User: The target is a glyoxalase/fosfomycin resistance/dioxygenase domain-containing protein from the Bacteroidota/Chlorobiota group.

Target sequence: MNLTLLVIRSAIPEQLAEFYTLFGLTFDYHRHGNSPYHYSAHIGPTLLEIYPLLKGQEKADTSIRLGFAINEFEQTVADLTLLGATIHQPAVETEWGLMAIVGDPEGRKIELYKETKI

Starting nanobody, numbered sequentially rather than by an antibody scheme: QVQLVESGGGLVQPRGSLRLSCAASGFEGLTYILSWYRQAPGKEREMVSTILMSSSLINYSDSVKGRFTISRDNAKNTVYLHMNSLKPEDTAVYYCNARYRKLEPWGQGTQVTVSS

Structure prediction before any mutation:
Amino acid sequence: MNLTLLVIRSAIPEQLAEFYTLFGLTFDYHRHGNSPYHYSAHIGPTLLEIYPLLKGQEKADTSIRLGFAINEFEQTVADLTLLGATIHQPAVETEWGLMAIVGDPEGRKIELYKETKI
Amino acid sequence: QVQLVESGGGLVQPRGSLRLSCAASGFEGLTYILSWYRQAPGKEREMVSTILMSSSLINYSDSVKGRFTISRDNAKNTVYLHMNSLKPEDTAVYYCNARYRKLEPWGQGTQVTVSS
Repeated sequence: MNLTLLVIRSAIPEQLAEFYTLFGLTFDYHRHGNSPYHYSAHIGPTLLEIYPLLKGQEKADTSIRLGFAINEFEQTVADLTLLGATIHQPAVETEWGLMAIVGDPEGRKIELYKETKI
Repeated sequence: QVQLVESGGGLVQPRGSLRLSCAASGFEGLTYILSWYRQAPGKEREMVSTILMSSSLINYSDSVKGRFTISRDNAKNTVYLHMNSLKPEDTAVYYCNARYRKLEPWGQGTQVTVSS
């Protein structure tokens, strides 16, 4: 079984998508049918989509937590620090390798793991 | 070819204002991080302000917060540093730096001098 689709709703979809490109994602900006314009990126077999808020939605749901294993871990954490992004947990060695926890522009916690090359 | 060119430096009175420009060529349509750094005589180079291309993330050093503003003109691929309430300790060579993937070019710098 594969996760095929993940949709998150954002009050600032463009800014959120741009933030996530720092992890290595590439977004298409499009719509289909009567959908609002949204951002779409592949994470392996999974499609990550960033949609604007639903009608009547006042706040984004920021309780979701995402985790990414990334190749340029040290540079990515340094870039986030340079940009003043929230660092909830700085890089620390764990039994699964180097890991950090950062905040996205809407306050979602994002776990970053250093990709281990085998 | 990627190139950064700073301009707008000069001599200014205390509490005066100045606008620096960093013109970036070779980055058209790309998302990149642009930073202003400065280096005073006898001191280490320090970050002043940093912006992500769409202005979604902007950071300032504590020493310039409330006095300096970073902005971008997308049409000209130019980033500005608006410096207000200038102090003698702001005297330095100001450099722009960009980062995109493995590319990290620097400009040659522009001198800012605040007379005491």

Reply: Every structure and every effect on binding discussed here is a computed prediction, not a measurement.

User: The first mutant changes I to W at position 51, L to Y at 57 and R to Q at 99. What happens?

Reply: In CDR2, I51 grazes the target's L83, and L57 rests against its F19 and L83. R99 in CDR3 forms a salt bridge with target D79. The predicted effect is negative, so the starting design remains the running best. W51 still only grazes L83. Y57 leaves L83, lies against target Q15, E18, F19 and P105, and hydrogen bonds to the Q15 backbone. Q99 trades the salt bridge for a hydrogen bond to target Q75. Losing the charge pair may matter, but the three changes cannot be separated.

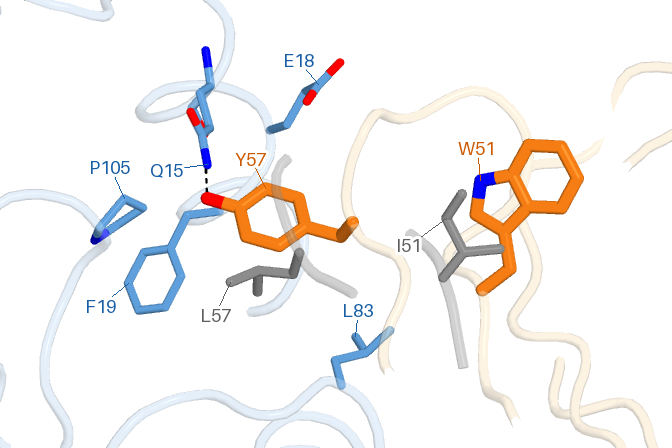
L to Y at 57 and I to W at 51 near target Q15, E18, F19, L83 and P105, with old side chains gray, new ones orange and target residues blue. The close-ups each come from a single predicted structure, whose polar contacts are dashed; the text follows the consensus of the predictions, so the two can differ.

User: What about R to N at position 99 alone?

Reply: This replaces the arginine paired with the target's D79. It gives a predicted loss and is dropped. N99 still hydrogen bonds to D79, so a neutral partner appears to be a weaker substitute for a positive charge beside this carboxylate.

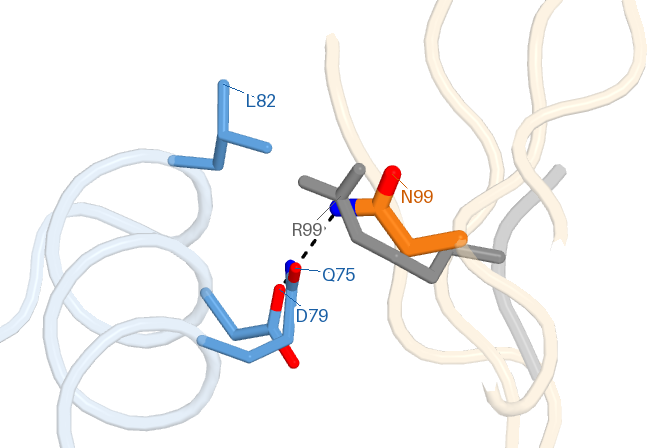
R to N at 99, with target Q75, D79 and L82.

User: And S to Y at position 56 with N to E at 59?

Reply: Both are in CDR2. S56 touches target Q15 and hydrogen bonds to E18, while N59 hydrogen bonds to the backbone of target L82 and lies against L83 and G84. The predicted effect is negative. The new residues keep the packing but lose both hydrogen bonds. Tyrosine probably places its hydroxyl too far out, and glutamate cannot donate a hydrogen bond as asparagine does.

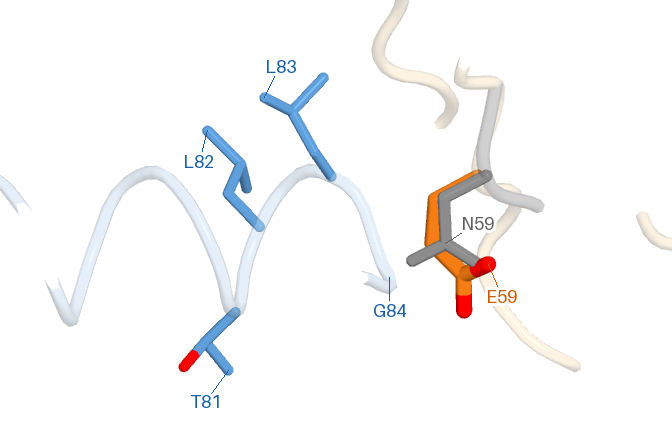
N to E at 59, with target T81, L82, L83 and G84.

User: What does S to K at position 54 do?

Reply: S54, in CDR2, only brushes the target's E18. The change brings a predicted gain and becomes the running best. K54 lies along target E14 and E18, forming a salt bridge with E14 and a backbone hydrogen bond to E18. Binder L57 also picks up target A85. A long, positive side chain plausibly suits this acidic stretch of helix, though the backbone contact may count as much as the charge.

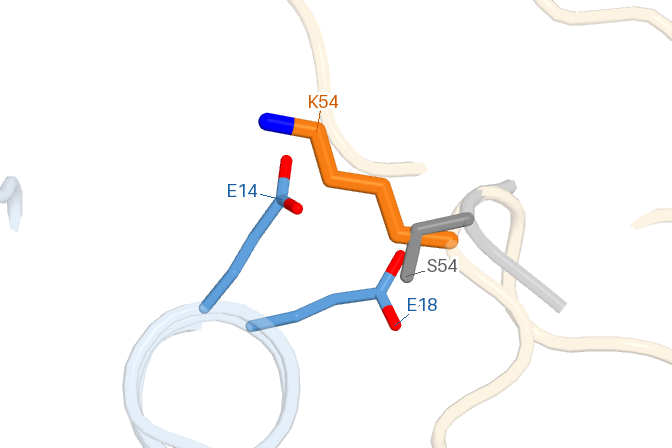
S to K at 54, with target E14 and E18.

User: How about L to S at position 52?

Reply: L52, also in CDR2, nestles against target E18, L22 and L83. The result is a predicted loss, and leucine stays. Serine keeps only L83. Binder L57 reaches L22 instead, but binder T31 and K54 lose their contacts with E18. In this version of the loop, removing the leucine seems to unsettle its neighbors.

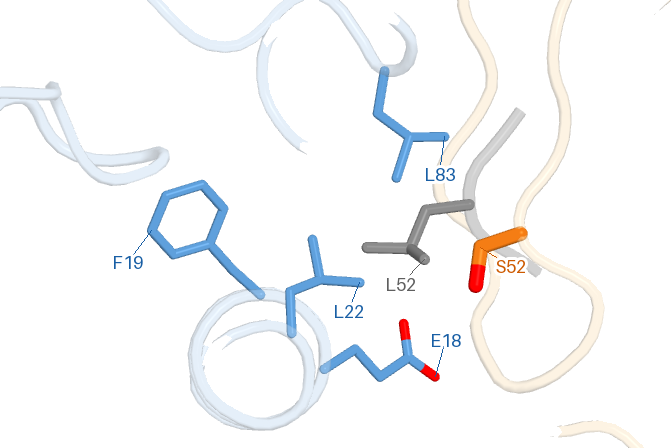
L to S at 52, with target E18, F19, L22 and L83.

User: What if L goes to R at position 30, M to S at 53 and R to E at 99?

Reply: L30 in CDR1 has no lasting target contact. The backbone of M53 in CDR2 hydrogen bonds to target E18, and R99 touches target Q75 while pairing with D79. Together the changes have a negative predicted effect. R30 makes no steady contact, S53 adds a hydrogen bond to E18, and binder T31 gains one to target T21. E99 bonds to Q75 but puts a negative charge beside D79. That repulsion is the likeliest cause, consistent with the other replacements of R99.

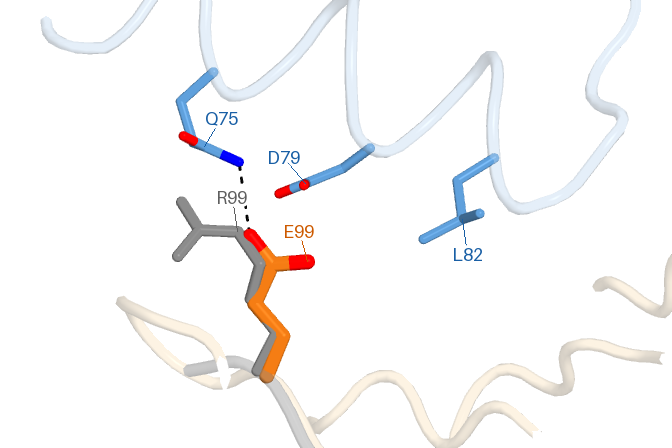
R to E at 99, with target Q75, D79 and L82.

User: And S to G at position 55?

Reply: S55 in CDR2 skims the target's Q15 and E18. There is a predicted loss, so the running best stands. G55 only skims E18, and binder L52 and K54 lose their hold on that glutamate. Glycine frees the backbone, which in this sequence may let the loop slip.

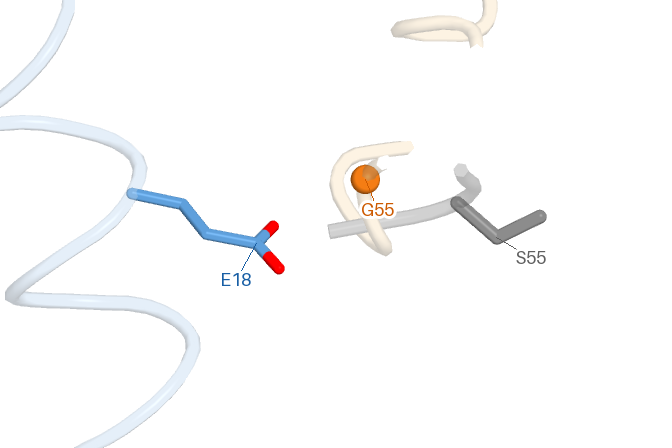
S to G at 55 near target E18, with the old binder laid onto the new pose.

User: Next is L to S at position 52, M to P at 53 and R to G at 101. How does it fare?

Reply: L52 contacts target E18, L22 and L83, the M53 backbone bonds to E18, and R101 in CDR3 has no steady partner. The predicted effect is positive, and all three changes join K54 in the running best. S52 now hydrogen bonds to E18 and touches L83, while P53 only grazes E18. The G101 backbone bonds to target Q75. Binder L57 gains Q15 and E18 but gives up A85, and binder T31 leaves E18. Since S52 alone was unfavorable, its surroundings matter. Proline may shape the loop so that serine meets E18, although G101 could also account for the gain.

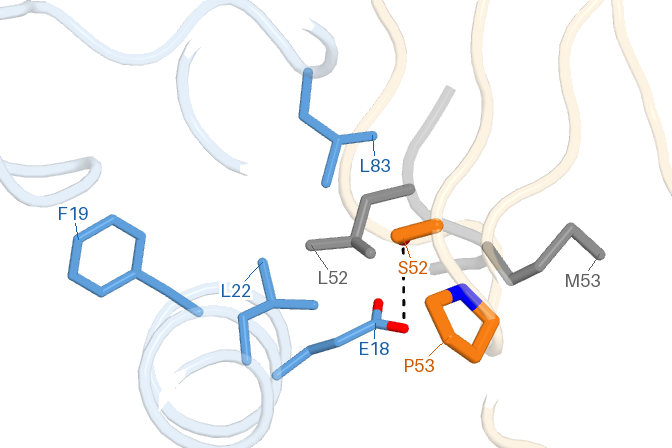
L to S at 52 and M to P at 53, with target E18, F19, L22 and L83.

User: What about G to F at position 29?

Reply: G29 in CDR1 makes no sustained target contact. The predicted effect is neutral, and the change is not kept. F29 finds no partner either, which probably explains why the ring adds nothing. Elsewhere, binder R99 gains target L82 and binder L57 loses target E18.

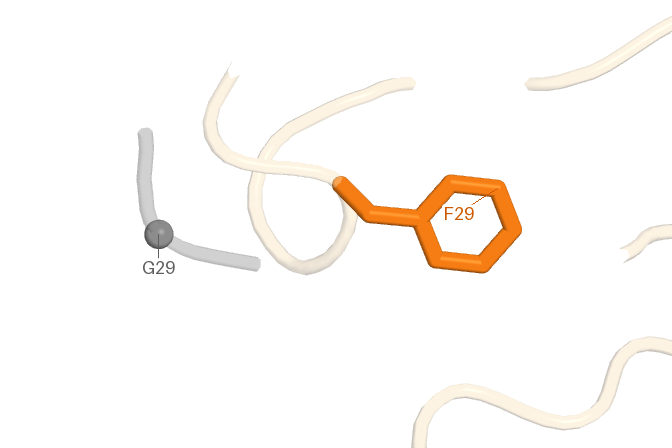
G to F at 29, with the old binder laid onto the new pose and no target residue close enough to draw.

User: And T to I at position 50 with S to D at 55?

Reply: T50 in CDR2 sits against target L82 and L83, and S55 brushes E18. This mutant shows a predicted loss. The new residues touch the same partners and binder R99 gains target Q75, but binder I33 loses L83 and L57 loses E18. The larger isoleucine may crowd I33, or aspartate may be unwelcome near E18.

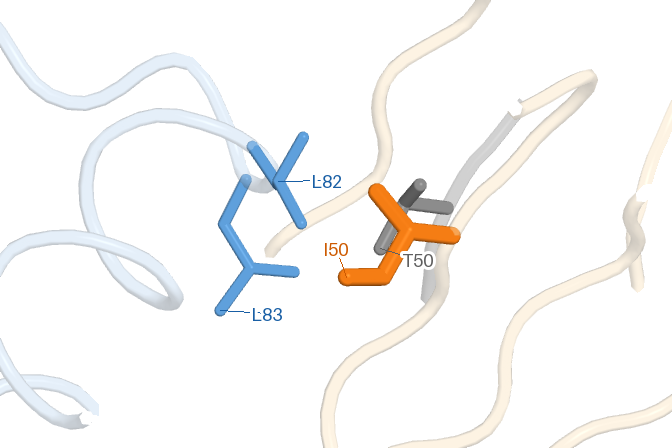
T to I at 50, with target L82 and L83.

User: What does P to I at position 53 do?

Reply: P53 has only a glancing contact with the target's E18. The predicted loss is large, so proline stays. I53 makes no steady contact, and although binder L57 gains target L22, both S52 and K54 lose their hydrogen bonds to E18. Proline therefore seems to work indirectly, holding the backbone so that its neighbors face the glutamate.

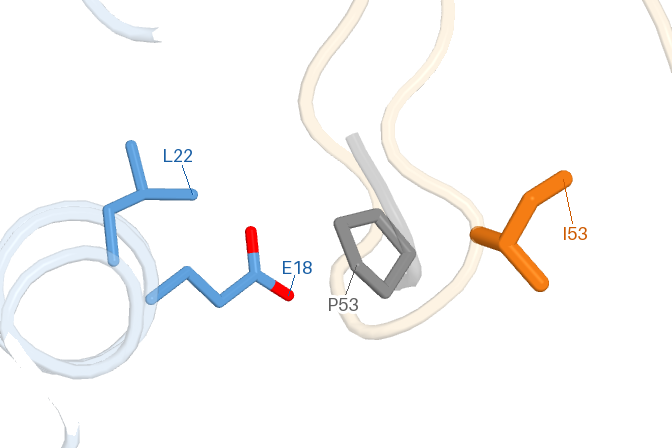
P to I at 53, with target E18 and L22.

User: How about K to R at position 54?

Reply: In the running best, K54 lies against target E18 and bonds to it through the backbone, and the earlier E14 salt bridge is no longer evident. The prediction is essentially unchanged, and lysine is kept. R54 makes the same contacts, as suits a similar side chain, while binder L57 loses E18.

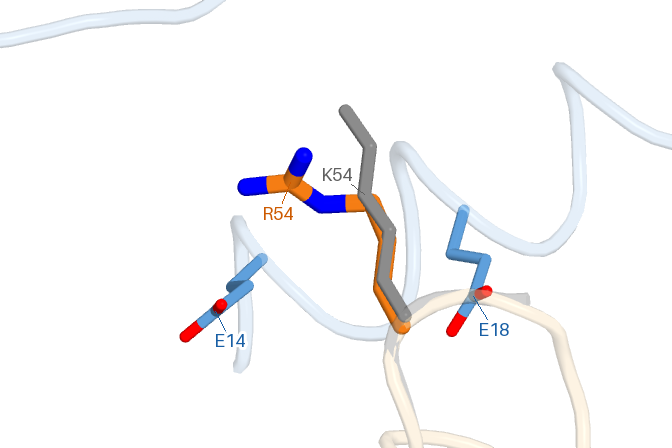
K to R at 54, with target E14 and E18.

User: And K to T at position 54 with I to L at 58?

Reply: K54 holds target E18 as just described, and I58 in CDR2 grazes target L83. There is neither a predicted gain nor a loss, so neither change is carried forward. T54 keeps the E18 contacts and adds a hydrogen bond, while L58 still grazes L83. Binder R99 gains target L82, and L57 loses Q15 and E18. In this loop, position 54 apparently depends more on engaging E18 than on being charged.

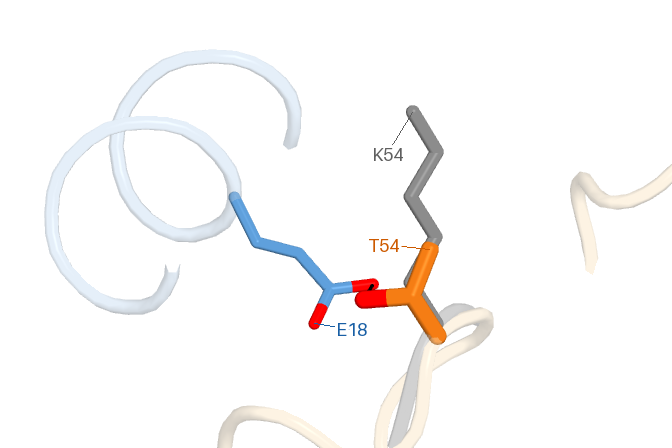
K to T at 54, with target E18.

User: What happens with S to D at position 35, S to Y at 55 and G to H at 101?

Reply: S35 in CDR1 lightly touches target L82, S55 lightly touches E18, and the G101 backbone bonds to Q75. The predicted effect is strongly negative. D35 and Y55 remain marginal contacts, and H101 loses Q75. That missing bond may contribute, as may an acid beside a hydrophobic leucine, but no single change is isolated.

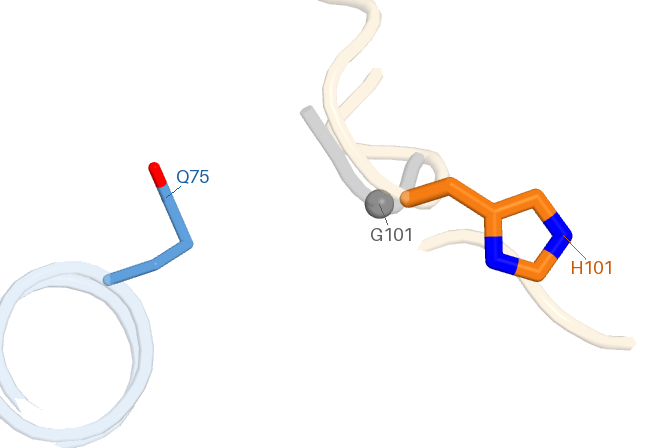
G to H at 101, with target Q75.

User: What about T to D at position 50 with S to H at 52?

Reply: T50 meets target L82 and L83, and S52 bonds to E18 and touches L83. The pair gives a large predicted loss. The mutant cannot be placed reliably on the target, so its contacts are unknown. A charge against two leucines and a ring in serine's small space are both plausible causes.

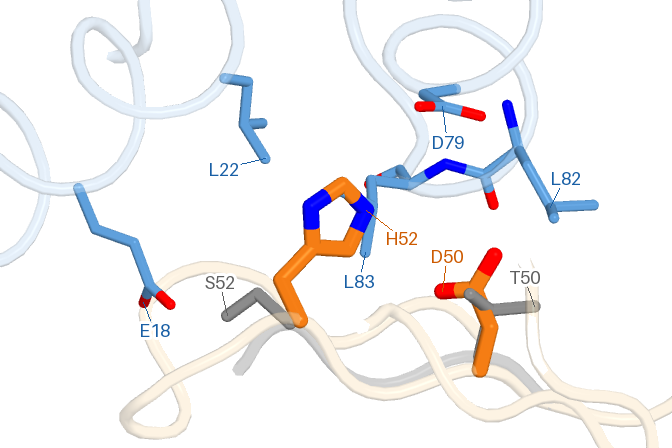
S to H at 52 and T to D at 50, laid onto the earlier design's pose, with target E18, L22, D79, L82 and L83.

User: And S to K at position 52?

Reply: This replaces the serine that bonds to target E18 and touches L83. The predicted effect is sharply negative. Rather than pairing with E18, K52 reaches target T21 with a hydrogen bond and lies against L22. Binder I33 gains target L82 and L57 gains L22, but K54 loses E18 and S56 loses Q15. Lysine is probably too long here and displaces the loop.

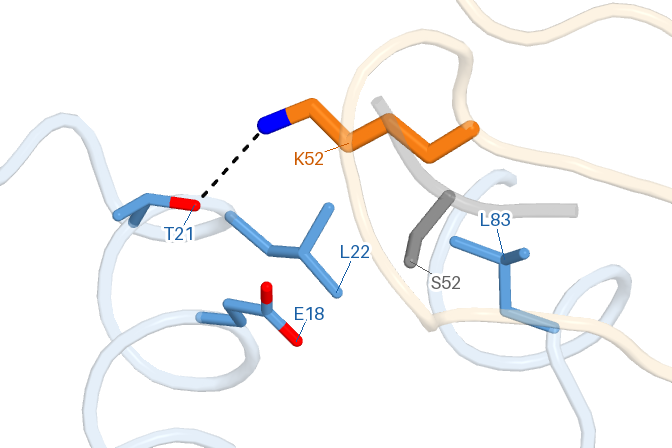
S to K at 52, with target E18, T21, L22 and L83.

User: How do S to H at position 52 and S to R at 55 fare?

Reply: S52 contacts target E18 and L83, while S55 just brushes E18. A large predicted loss follows. H52 keeps the E18 hydrogen bond and L83 contact and adds target L22, while R55 stays peripheral. Binder L57 gains a backbone bond to E18, and R99 gains target L82. These contacts do not explain the loss, though every larger residue tried at 52 beside P53 appears in a poor mutant.

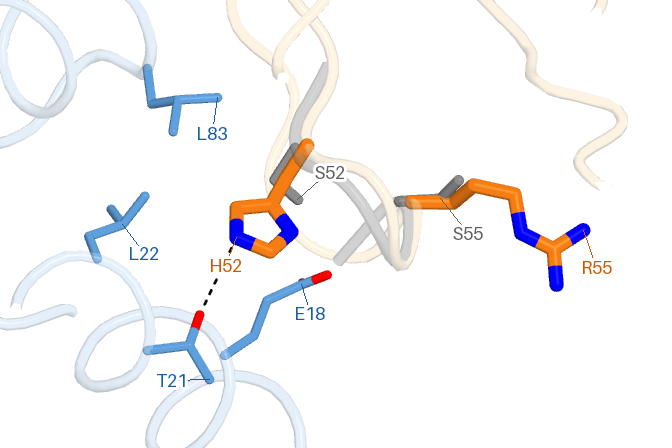
S to H at 52 and S to R at 55, with target E18, T21, L22 and L83.

User: What about L to K at position 30 with S to G at 55?

Reply: L30 has no steady target partner, and S55 skims target E18. The predicted effect is positive, making this the running best. K30 stays off the target, G55 still skims E18, and the only new contact is binder R99 against target L82, which does little to explain the gain. G55 was unfavorable earlier, so the loop containing P53 may accommodate it better, or K30 may be responsible.

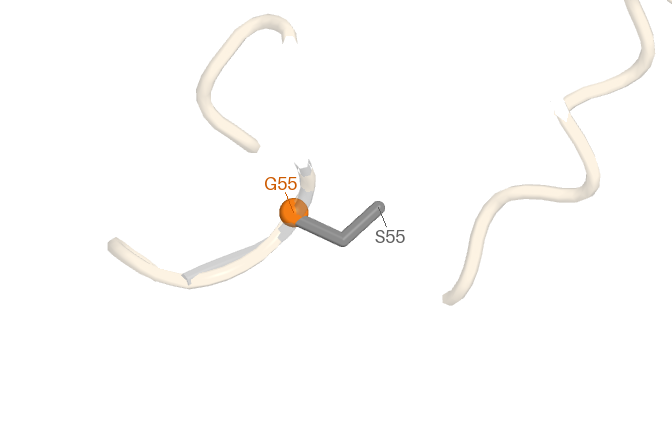
S to G at 55, with no target residue close enough to draw.

User: Which design is best overall, and what does this target want from a binder?

Reply: That last mutant is best, with a large predicted gain over the start and a confidently modelled interface. It carries K30, S52, P53, K54, G55 and G101.

Final sequence: QVQLVESGGGLVQPRGSLRLSCAASGFEGKTYILSWYRQAPGKEREMVSTISPKGSLINYSDSVKGRFTISRDNAKNTVYLHMNSLKPEDTAVYYCNARYGKLEPWGQGTQVTVSS

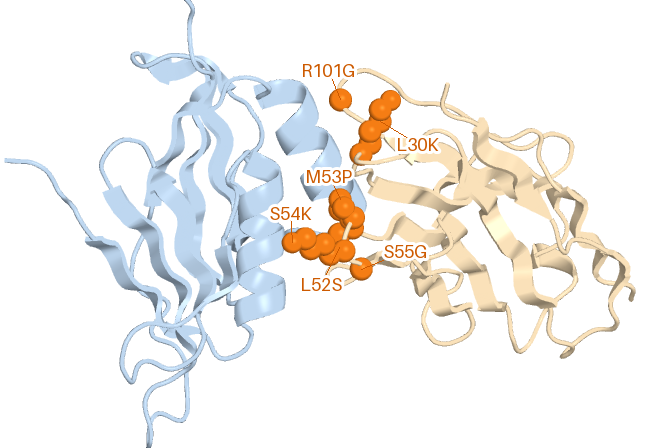
The whole final complex, with the target pale blue, the binder pale orange and side chains that differ from the start as orange spheres.

The predictions favor a CDR2 loop that surrounds target E18 with hydrogen bonds from binder S52, S56 and the backbone of residue 54. Position 53 favors proline when serine precedes it, while 54 accepts lysine or arginine, and apparently threonine. Binder L57 supplies a hydrophobic side chain against target Q15, E18 and F19.

At the target's L82 and L83, the favored design keeps binder I33 and T50 for packing and N59 for a hydrogen bond to the L82 backbone. Target D79 favors the positive charge of binder R99, and glycine at 101 accompanies a backbone bond to target Q75.

The predictions argue against neutral or acidic residues at 99, large side chains at 52 beside P53, and replacing that proline with isoleucine. Less certainly, they disfavor acids near the target's leucines and giving up the hydrogen bonds at 56 and 59. Changes in CDR2 are best judged together, since S52 and G55 each give a predicted loss alone in an earlier loop, yet both belong to the best design.